# Nanobody substitutions against a Thermoprotei nucleotidyl transferase domain protein

The target is a polymerase nucleotidyl transferase domain-containing protein from Thermoprotei.

Target sequence: MLRDWTKYAEAIARAVRELLPEARIYVFGSVVTGKAVGSSDVDILVVTRELPRLHLERARIKALVEERCGLPHYHPFEIHLVTPDEAEPFLRRGKVVELLI

Starting nanobody, numbered sequentially along the chain: DVQLQASGGGSVQAGGSLRLSCVASQNISSFLSMGWYRQVPGSQRERVALILLDIKLYAGSVEGRFTISRDNAKNSIYLQMNNLKPEDSAVYYCRAVGRGAYWGQGTQVTVSS

Modelled complex:
């Protein structure tokens, strides 16, 4: 899974691009810093201005993205849907890589 | 595959209203997403309004003035645009996501001051 994480991250980015074409997409966490181990999660940050305020509605959008991607039943990806203001702490604290699809 | 036909654009004075329509070539009840985007020459297309599942999202610049709606019986979505401003002038495109992602041709909206 970790060797192929870029393939799955690109599939996630394509699904997000279809549903939210203007969103910016980043990868962060141990896969970006080179410290990933076999049990590591891959964190995907999806940044767009217009998201529902209710976390339940965001969870529904996350589930739609996961379904659209064709991800394996058990996968290490954690998809975070956030606004630009909510993204700031993640983008300031460590290495991130923007996915340009 | 899926064809989207946008219409209803035109010229209007500031403060006026227009209603855009987008008709799909197949049943829209199975679509995951339908929405409206706009583009001014030299700029990127920007999202104006989106229905994603049953969740409606609006750009901050149009919230309270624009309303997106759908009519499954007519295979259509609409954008009601009230209190129009010159900065709303653009080519408006509808977009749908079903098996794939599809764009309609644009319809011009021109708002004069």
């Amino acid at each position: 899974m970790l060797r192929d994480w870029t393939k799955y991250a690109e599939a996630i980015a394509r699904a997000v691009r279809e549903l939210l074409p203007e969103a910016r997409i980043y990868v962060f966490g141990s896969v970006v810093t080179g410290k990933a181990v076999g049990s590591s999660d891959v964190d995907i940050l999806v940044v767009t201005r217009e998201l529902p305020r209710l976390h339940l509605e965001r969870a529904r959008i996350k589930a739609l993205v996961e379904e659209r991607c064709g991800l394996p039943h058990y996968h290490p990806f954690e998809i975070h849907l956030v606004t630009p203001d909510e993204a700031e702490p993640f983008l300031r604290r460590g290495k991130v890589v923007e996915l340009l699809i | 595959d899926v064809q989207l036909q946008a219409s209803g654009g035109g010229s209007v004075q500031a403060g006026g209203s227009l209603r855009l329509s987008c008709v799909a070539s197949q049943n829209i009840s199975s679509f995951l997403s339908m929405g409206w985007y706009r583009q001014v020459p030299g700029s990127q297309r920007e999202r104006v309004a989106l229905i994603l599942l049953d969740i409606k999202l609006y750009a901050g610049s149009v919230e309270g003035r624009f309303t997106i709606s759908r009519d499954n019986a007519k295979n259509s979505i609409y954008l009601q645009m009230n209190n129009l401003k010159p900065e709303d002038s653009a080519v408006y495109y509808c977009r749908a996501v079903g098996r794939g992602a599809y764009w309609g041709q644009g319809t011009q909206v021109t708002v004069s001051s």

All structures here are computed, so read every effect on binding as a prediction rather than a measurement.

## The CDR2 face and the CDR3 backbone

Q: What does L50I, at the start of the binder's CDR2, do?

A: Predicted binding is about unchanged, and the starting design remains the reference, the best so far. Leucine and its isomer both only graze target L19 and L20. Elsewhere, the backbone of binder G60 gains a hydrogen bond to target E50, while binder L52 loses contact with target L19.

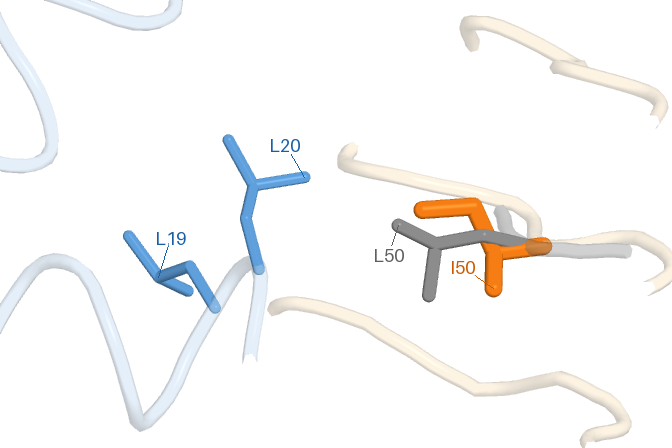
L50I, with the old side chain in gray, the new one in orange, and target L19 and L20 in blue. Each close-up shows one of several predicted models, with close polar atoms joined by dashes; the text follows the consensus of the predictions, so the two can differ.

Q: What if L57R puts a positive charge in CDR2?

A: The calculation disfavors this mutant. Leucine rests against L51 and P52 in a target loop, whereas the arginine mutant cannot be placed reliably on the target. A long, charged side chain may be a poor match for that nonpolar patch.

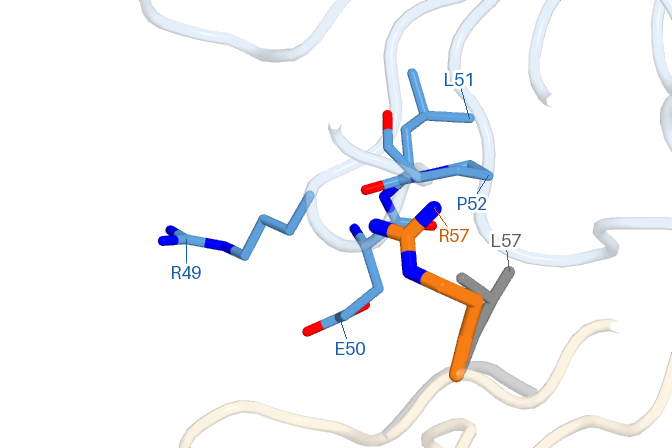
L57R overlaid on the reference pose, with target R49, E50, L51 and P52.

Q: How does G98P, which restricts the CDR3 backbone, fare?

A: It is neither favored nor disfavored, and is not kept. The backbones of binder residues 98 and 99 both lose their hydrogen bonds to target R68, while binder L32 picks up contact with target L19. These changes may offset one another.

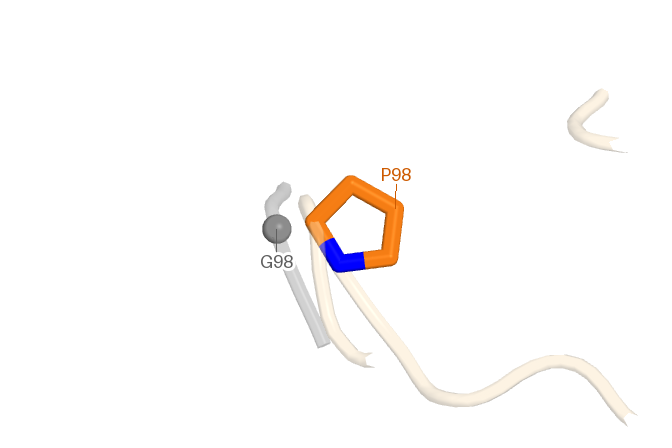
G98P, with no target residue close enough to be drawn.

Q: What happens when CDR2 takes both L53T and L57Y?

A: This mutant is expected to be a much weaker binder. In the reference, binder L53 lies against L64 on a target helix, and binder L57 against target L51 and P52. The mutant gives no dependable model of the complex, and we cannot divide the blame between the smaller threonine and the bulkier tyrosine.

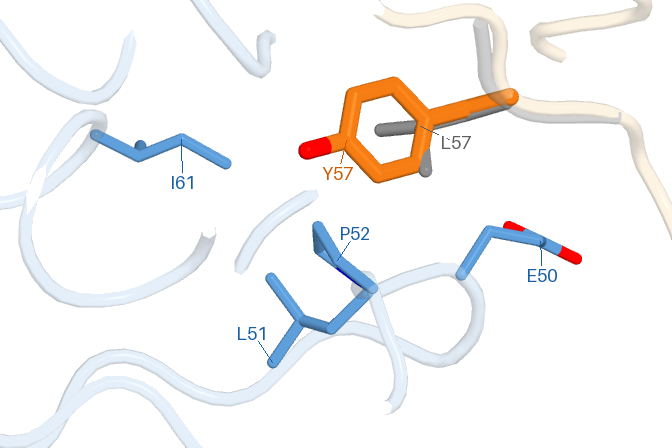
L57Y overlaid on the reference pose, with target E50, L51, P52 and I61.

Q: And L52I in CDR2 together with G98S in CDR3?

A: The pair is favored by the calculation and becomes the reference. Binder L52 touches target L19, I61 and L64, while isoleucine keeps only I61. Serine preserves the backbone hydrogen bond to target R68. Nearby, binder L53 gains packing against target R60, and binder V97 against target E18. Both new residues limit backbone freedom and might help position their neighbors, but neither can be credited alone.

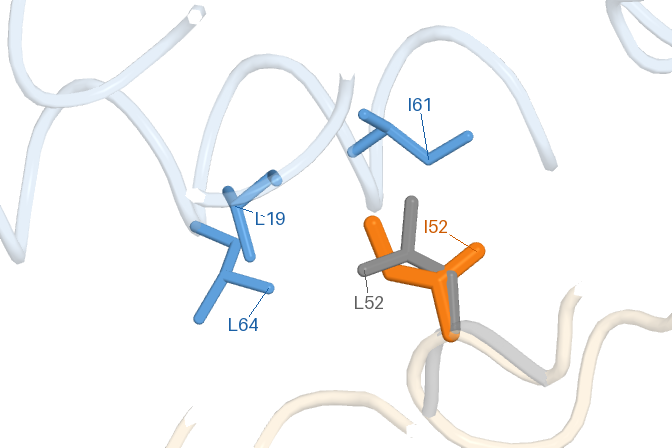
L52I beside target L19, I61 and L64.

Q: What comes of making binder position 57 small and polar, with L57S?

A: A stronger binder is expected, so serine is carried forward. It gives up leucine's contact with target L51, stays against P52 and hydrogen-bonds to the backbone of E50. A short hydroxyl side chain plausibly suits a loop with accessible backbone groups.

The framework contacts shift too. Binder Y37 now meets target E22 and hydrogen-bonds to E50. Binder R47 trades its hydrogen bond to target T48 and salt bridge with E50 for a hydrogen bond to the R49 backbone. In CDR2, L53 loses contact with target R60.

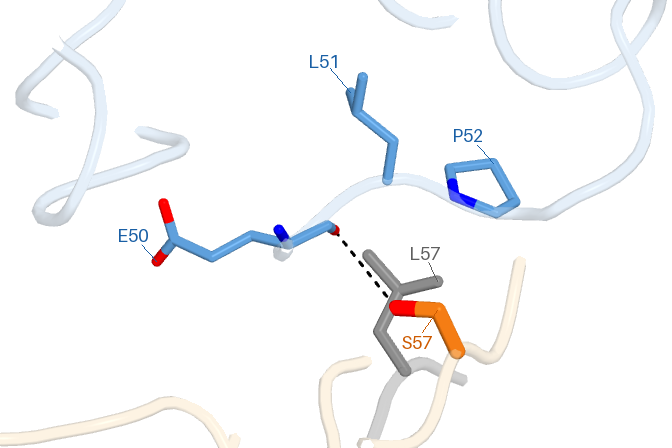
L57S beside target E50, L51 and P52.

## The helix-facing positions and the CDR3 edge

Q: Does removing one carbon from CDR2, with I52V, matter?

A: Yes, the calculation strongly disfavors it. Isoleucine sits against I61 on the target helix, while the valine mutant has no trustworthy bound arrangement. Valine keeps the branched shape but may be too short to fill the space.

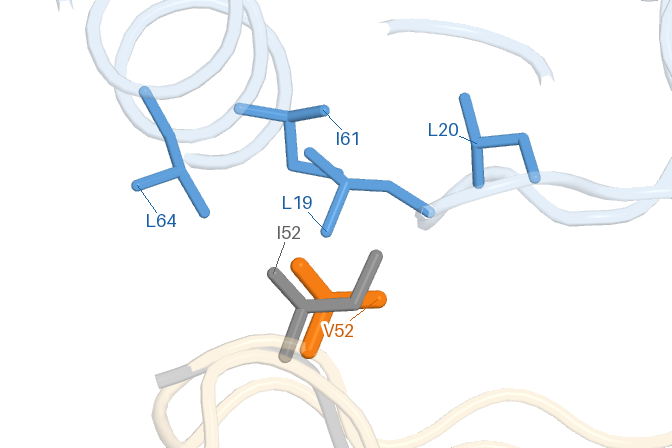
I52V with target L19, L20, I61 and L64.

Q: What does adding a side chain to CDR3 with G100N do?

A: The mutant is expected to bind far more weakly. Glycine only brushes target E18 and R68, and with asparagine the binder's placement is uncertain. Such slight contacts do not explain so large an effect.

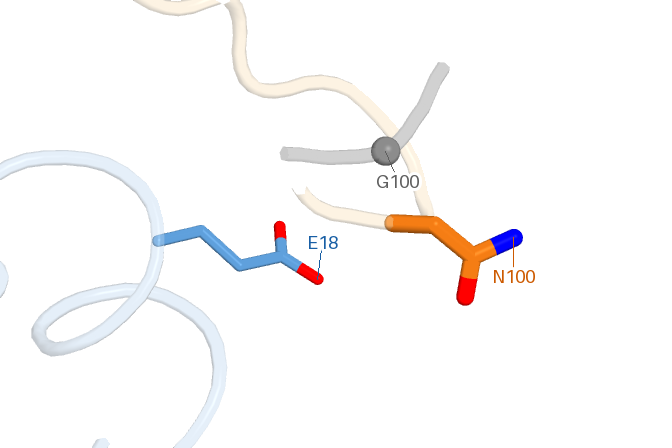
G100N near target E18.

Q: Suppose CDR3 takes S98P and G100Q instead?

A: The prediction hardly moves, and the reference stands. Proline loses serine's backbone hydrogen bond to target R68, glutamine just skims target E18, and binder I52 gains contact with target L20. Glycine is therefore dispensable at binder position 100, at least alongside this proline.

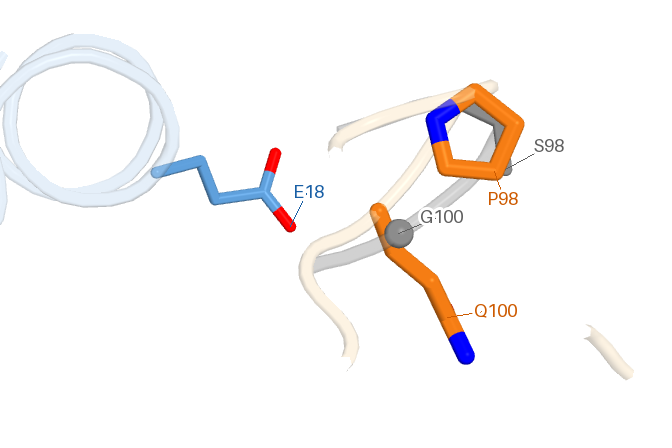
G100Q and S98P, with target E18.

Q: How does D54E, a longer acid in CDR2, compare?

A: It is heavily disfavored by the calculation. Both aspartate and glutamate form a salt bridge with target R60, so the contact itself does not account for the difference. The extra methylene may impose less comfortable geometry or cost more to hold still.

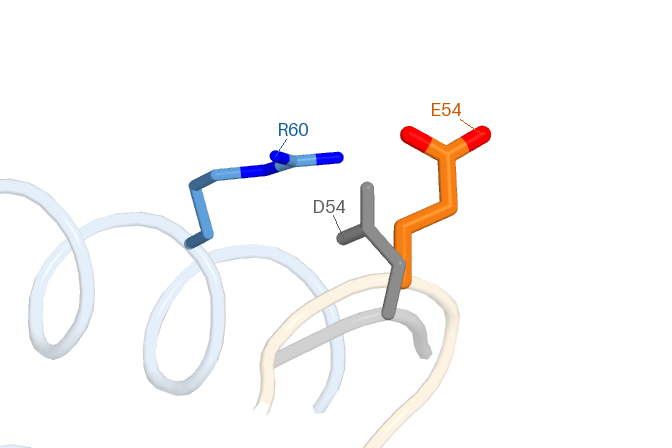
D54E facing target R60.

Q: What about pairing L53Q with S57F in CDR2?

A: Expected binding stays about level, and neither substitution is kept. Glutamine still lies against target L64 and adds a hydrogen bond to R60. Phenylalanine gives up serine's hydrogen bond but spreads across target L20, E50, L51, P52 and I61.

Among other shifts, binder Y37 loses its packing against target E22 and its hydrogen bond to E50, while binder R47 gains a salt bridge with target E22. A bulky residue can evidently fit at binder position 57, though broader contact brings this pair no predicted gain.

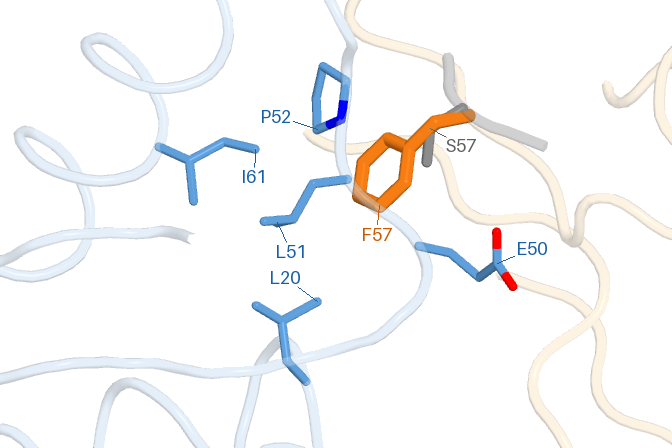
S57F among target L20, E50, L51, P52 and I61.

## CDR1 and its neighboring loops

Q: What follows from L32I in CDR1 combined with I55T in CDR2?

A: A much weaker binder is expected. In the reference, binder L32 leans on target L64 and R68, and binder I55 on target P52, E57 and R60. The mutant cannot be positioned with confidence. Altered branching at 32, lost nonpolar surface at 55, or both could be responsible.

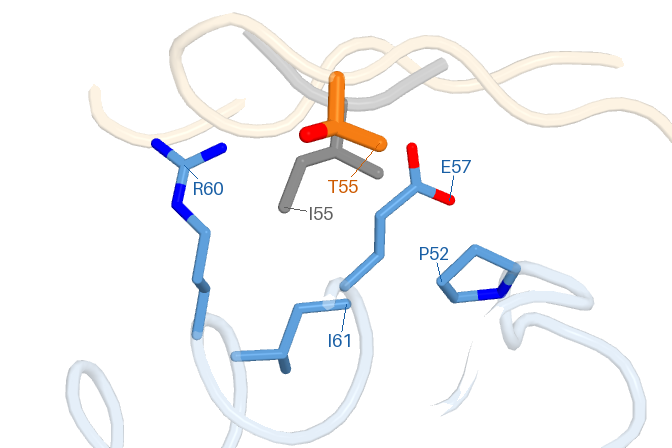
I55T overlaid on the reference pose, with target P52, E57, R60 and I61.

Q: What if L32D alone brings a negative charge to CDR1?

A: The calculation favors it, and this mutant becomes the reference. Aspartate keeps the contact with target L64 and turns simple packing against R68 into a salt bridge. Binder A101 also settles against target E18. Pairing the arginine with an opposite charge is the likely source of the gain.

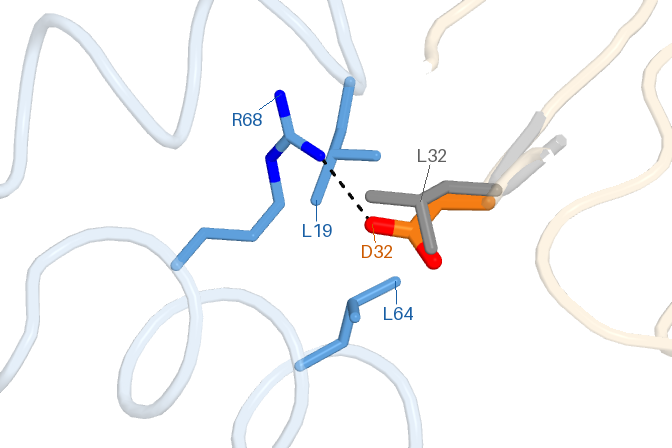
L32D with target L19, L64 and R68.

Q: Back in CDR2, how does S57K do?

A: It is strongly disfavored by the calculation. Serine in this reference rests against target P52, while the lysine mutant finds no convincing placement. As with arginine, positive charge seems a likelier problem than size alone, since phenylalanine is accommodated alongside L53Q.

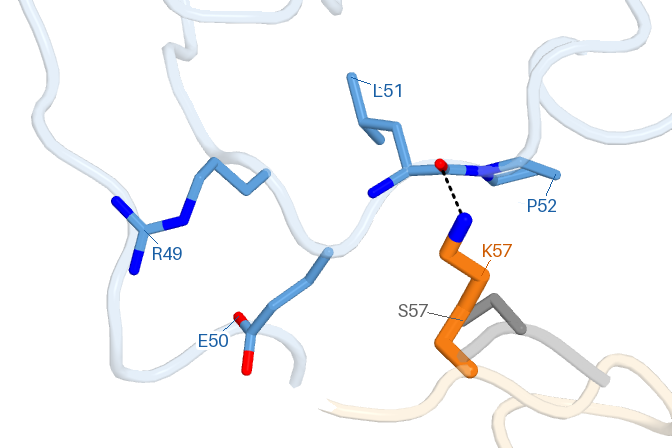
S57K overlaid on the reference pose, with target R49, E50, L51 and P52.

Q: What is the effect of I52T, a polar substitution in CDR2?

A: Far weaker binding is expected. Isoleucine provides a nonpolar contact with target I61, and the threonine complex is too uncertain to interpret. Threonine is about as short as valine, which again suggests that this position needs hydrophobic reach.

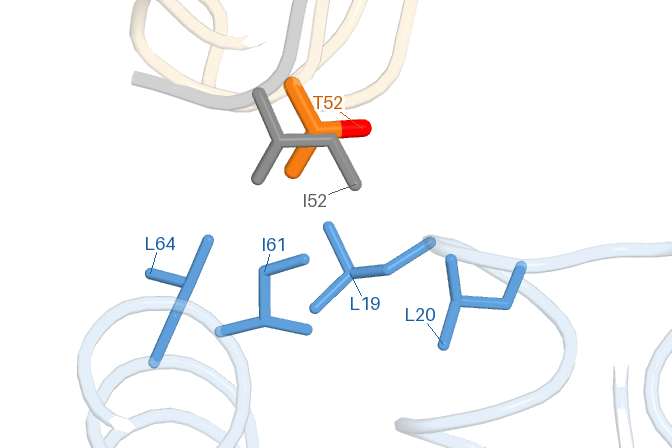
I52T with target L19, L20, I61 and L64.

Q: And R95V, at the base of CDR3?

A: The calculation disfavors it by a wide margin. Arginine hydrogen-bonds to the backbone of target E18 and lies against P21, whereas valine yields no reliable complex. Its side chain cannot donate that bond and is probably too short to replace the packing.

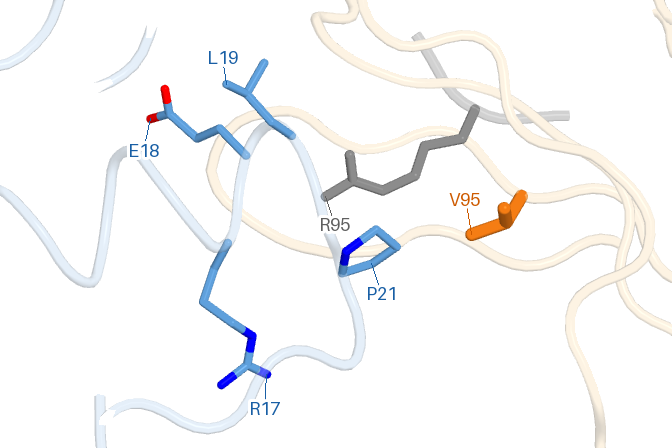
R95V with target R17, E18, L19 and P21.

## The whole interface

The best design carries L32D, L52I, L57S and G98S. It is expected to be a much stronger binder than the starting nanobody, and its interface is predicted with confidence.

Final sequence: DVQLQASGGGSVQAGGSLRLSCVASQNISSFDSMGWYRQVPGSQRERVALIILDIKSYAGSVEGRFTISRDNAKNSIYLQMNNLKPEDSAVYYCRAVSRGAYWGQGTQVTVSS

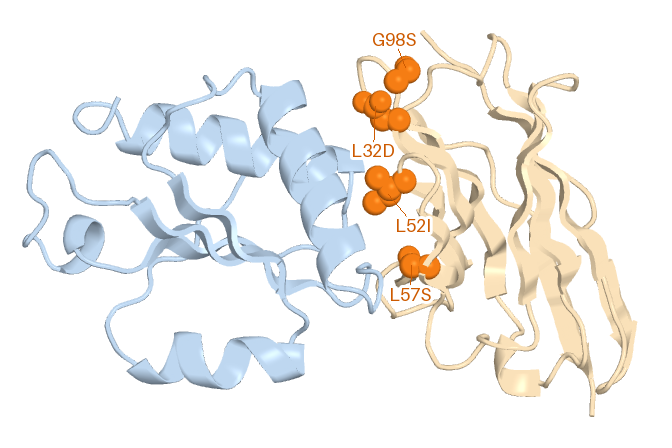
The final complex, with the target pale blue, the binder pale orange and side chains that differ from the start as orange spheres.

Along the target helix bearing R60, I61, L64 and R68, the predictions favor nonpolar packing flanked by short acids. Binder I52, L53 and I55 supply the packing, while binder D32 and D54 pair with target R68 and R60, respectively. The backbones of binder S98 and R99 also hydrogen-bond to target R68, though those bonds appear more dispensable.

Against the target loop around E50 and P52, the favored choice is serine at binder position 57, although its hydrogen bond is absent from the final model. Framework Y37 and R47 provide hydrogen bonds there, and framework E63 forms a salt bridge with target R53. Near target E18 and P21, the predictions favor keeping the long hydrogen-bond donor R95 in the binder.

In the binder, they argue against shortening position 52 to valine or threonine, lengthening D54 to glutamate, placing a positive charge at 57, and introducing R95V or G100N. The combinations L53T with L57Y and L32I with I55T are also disfavored, though only as pairs can they be judged.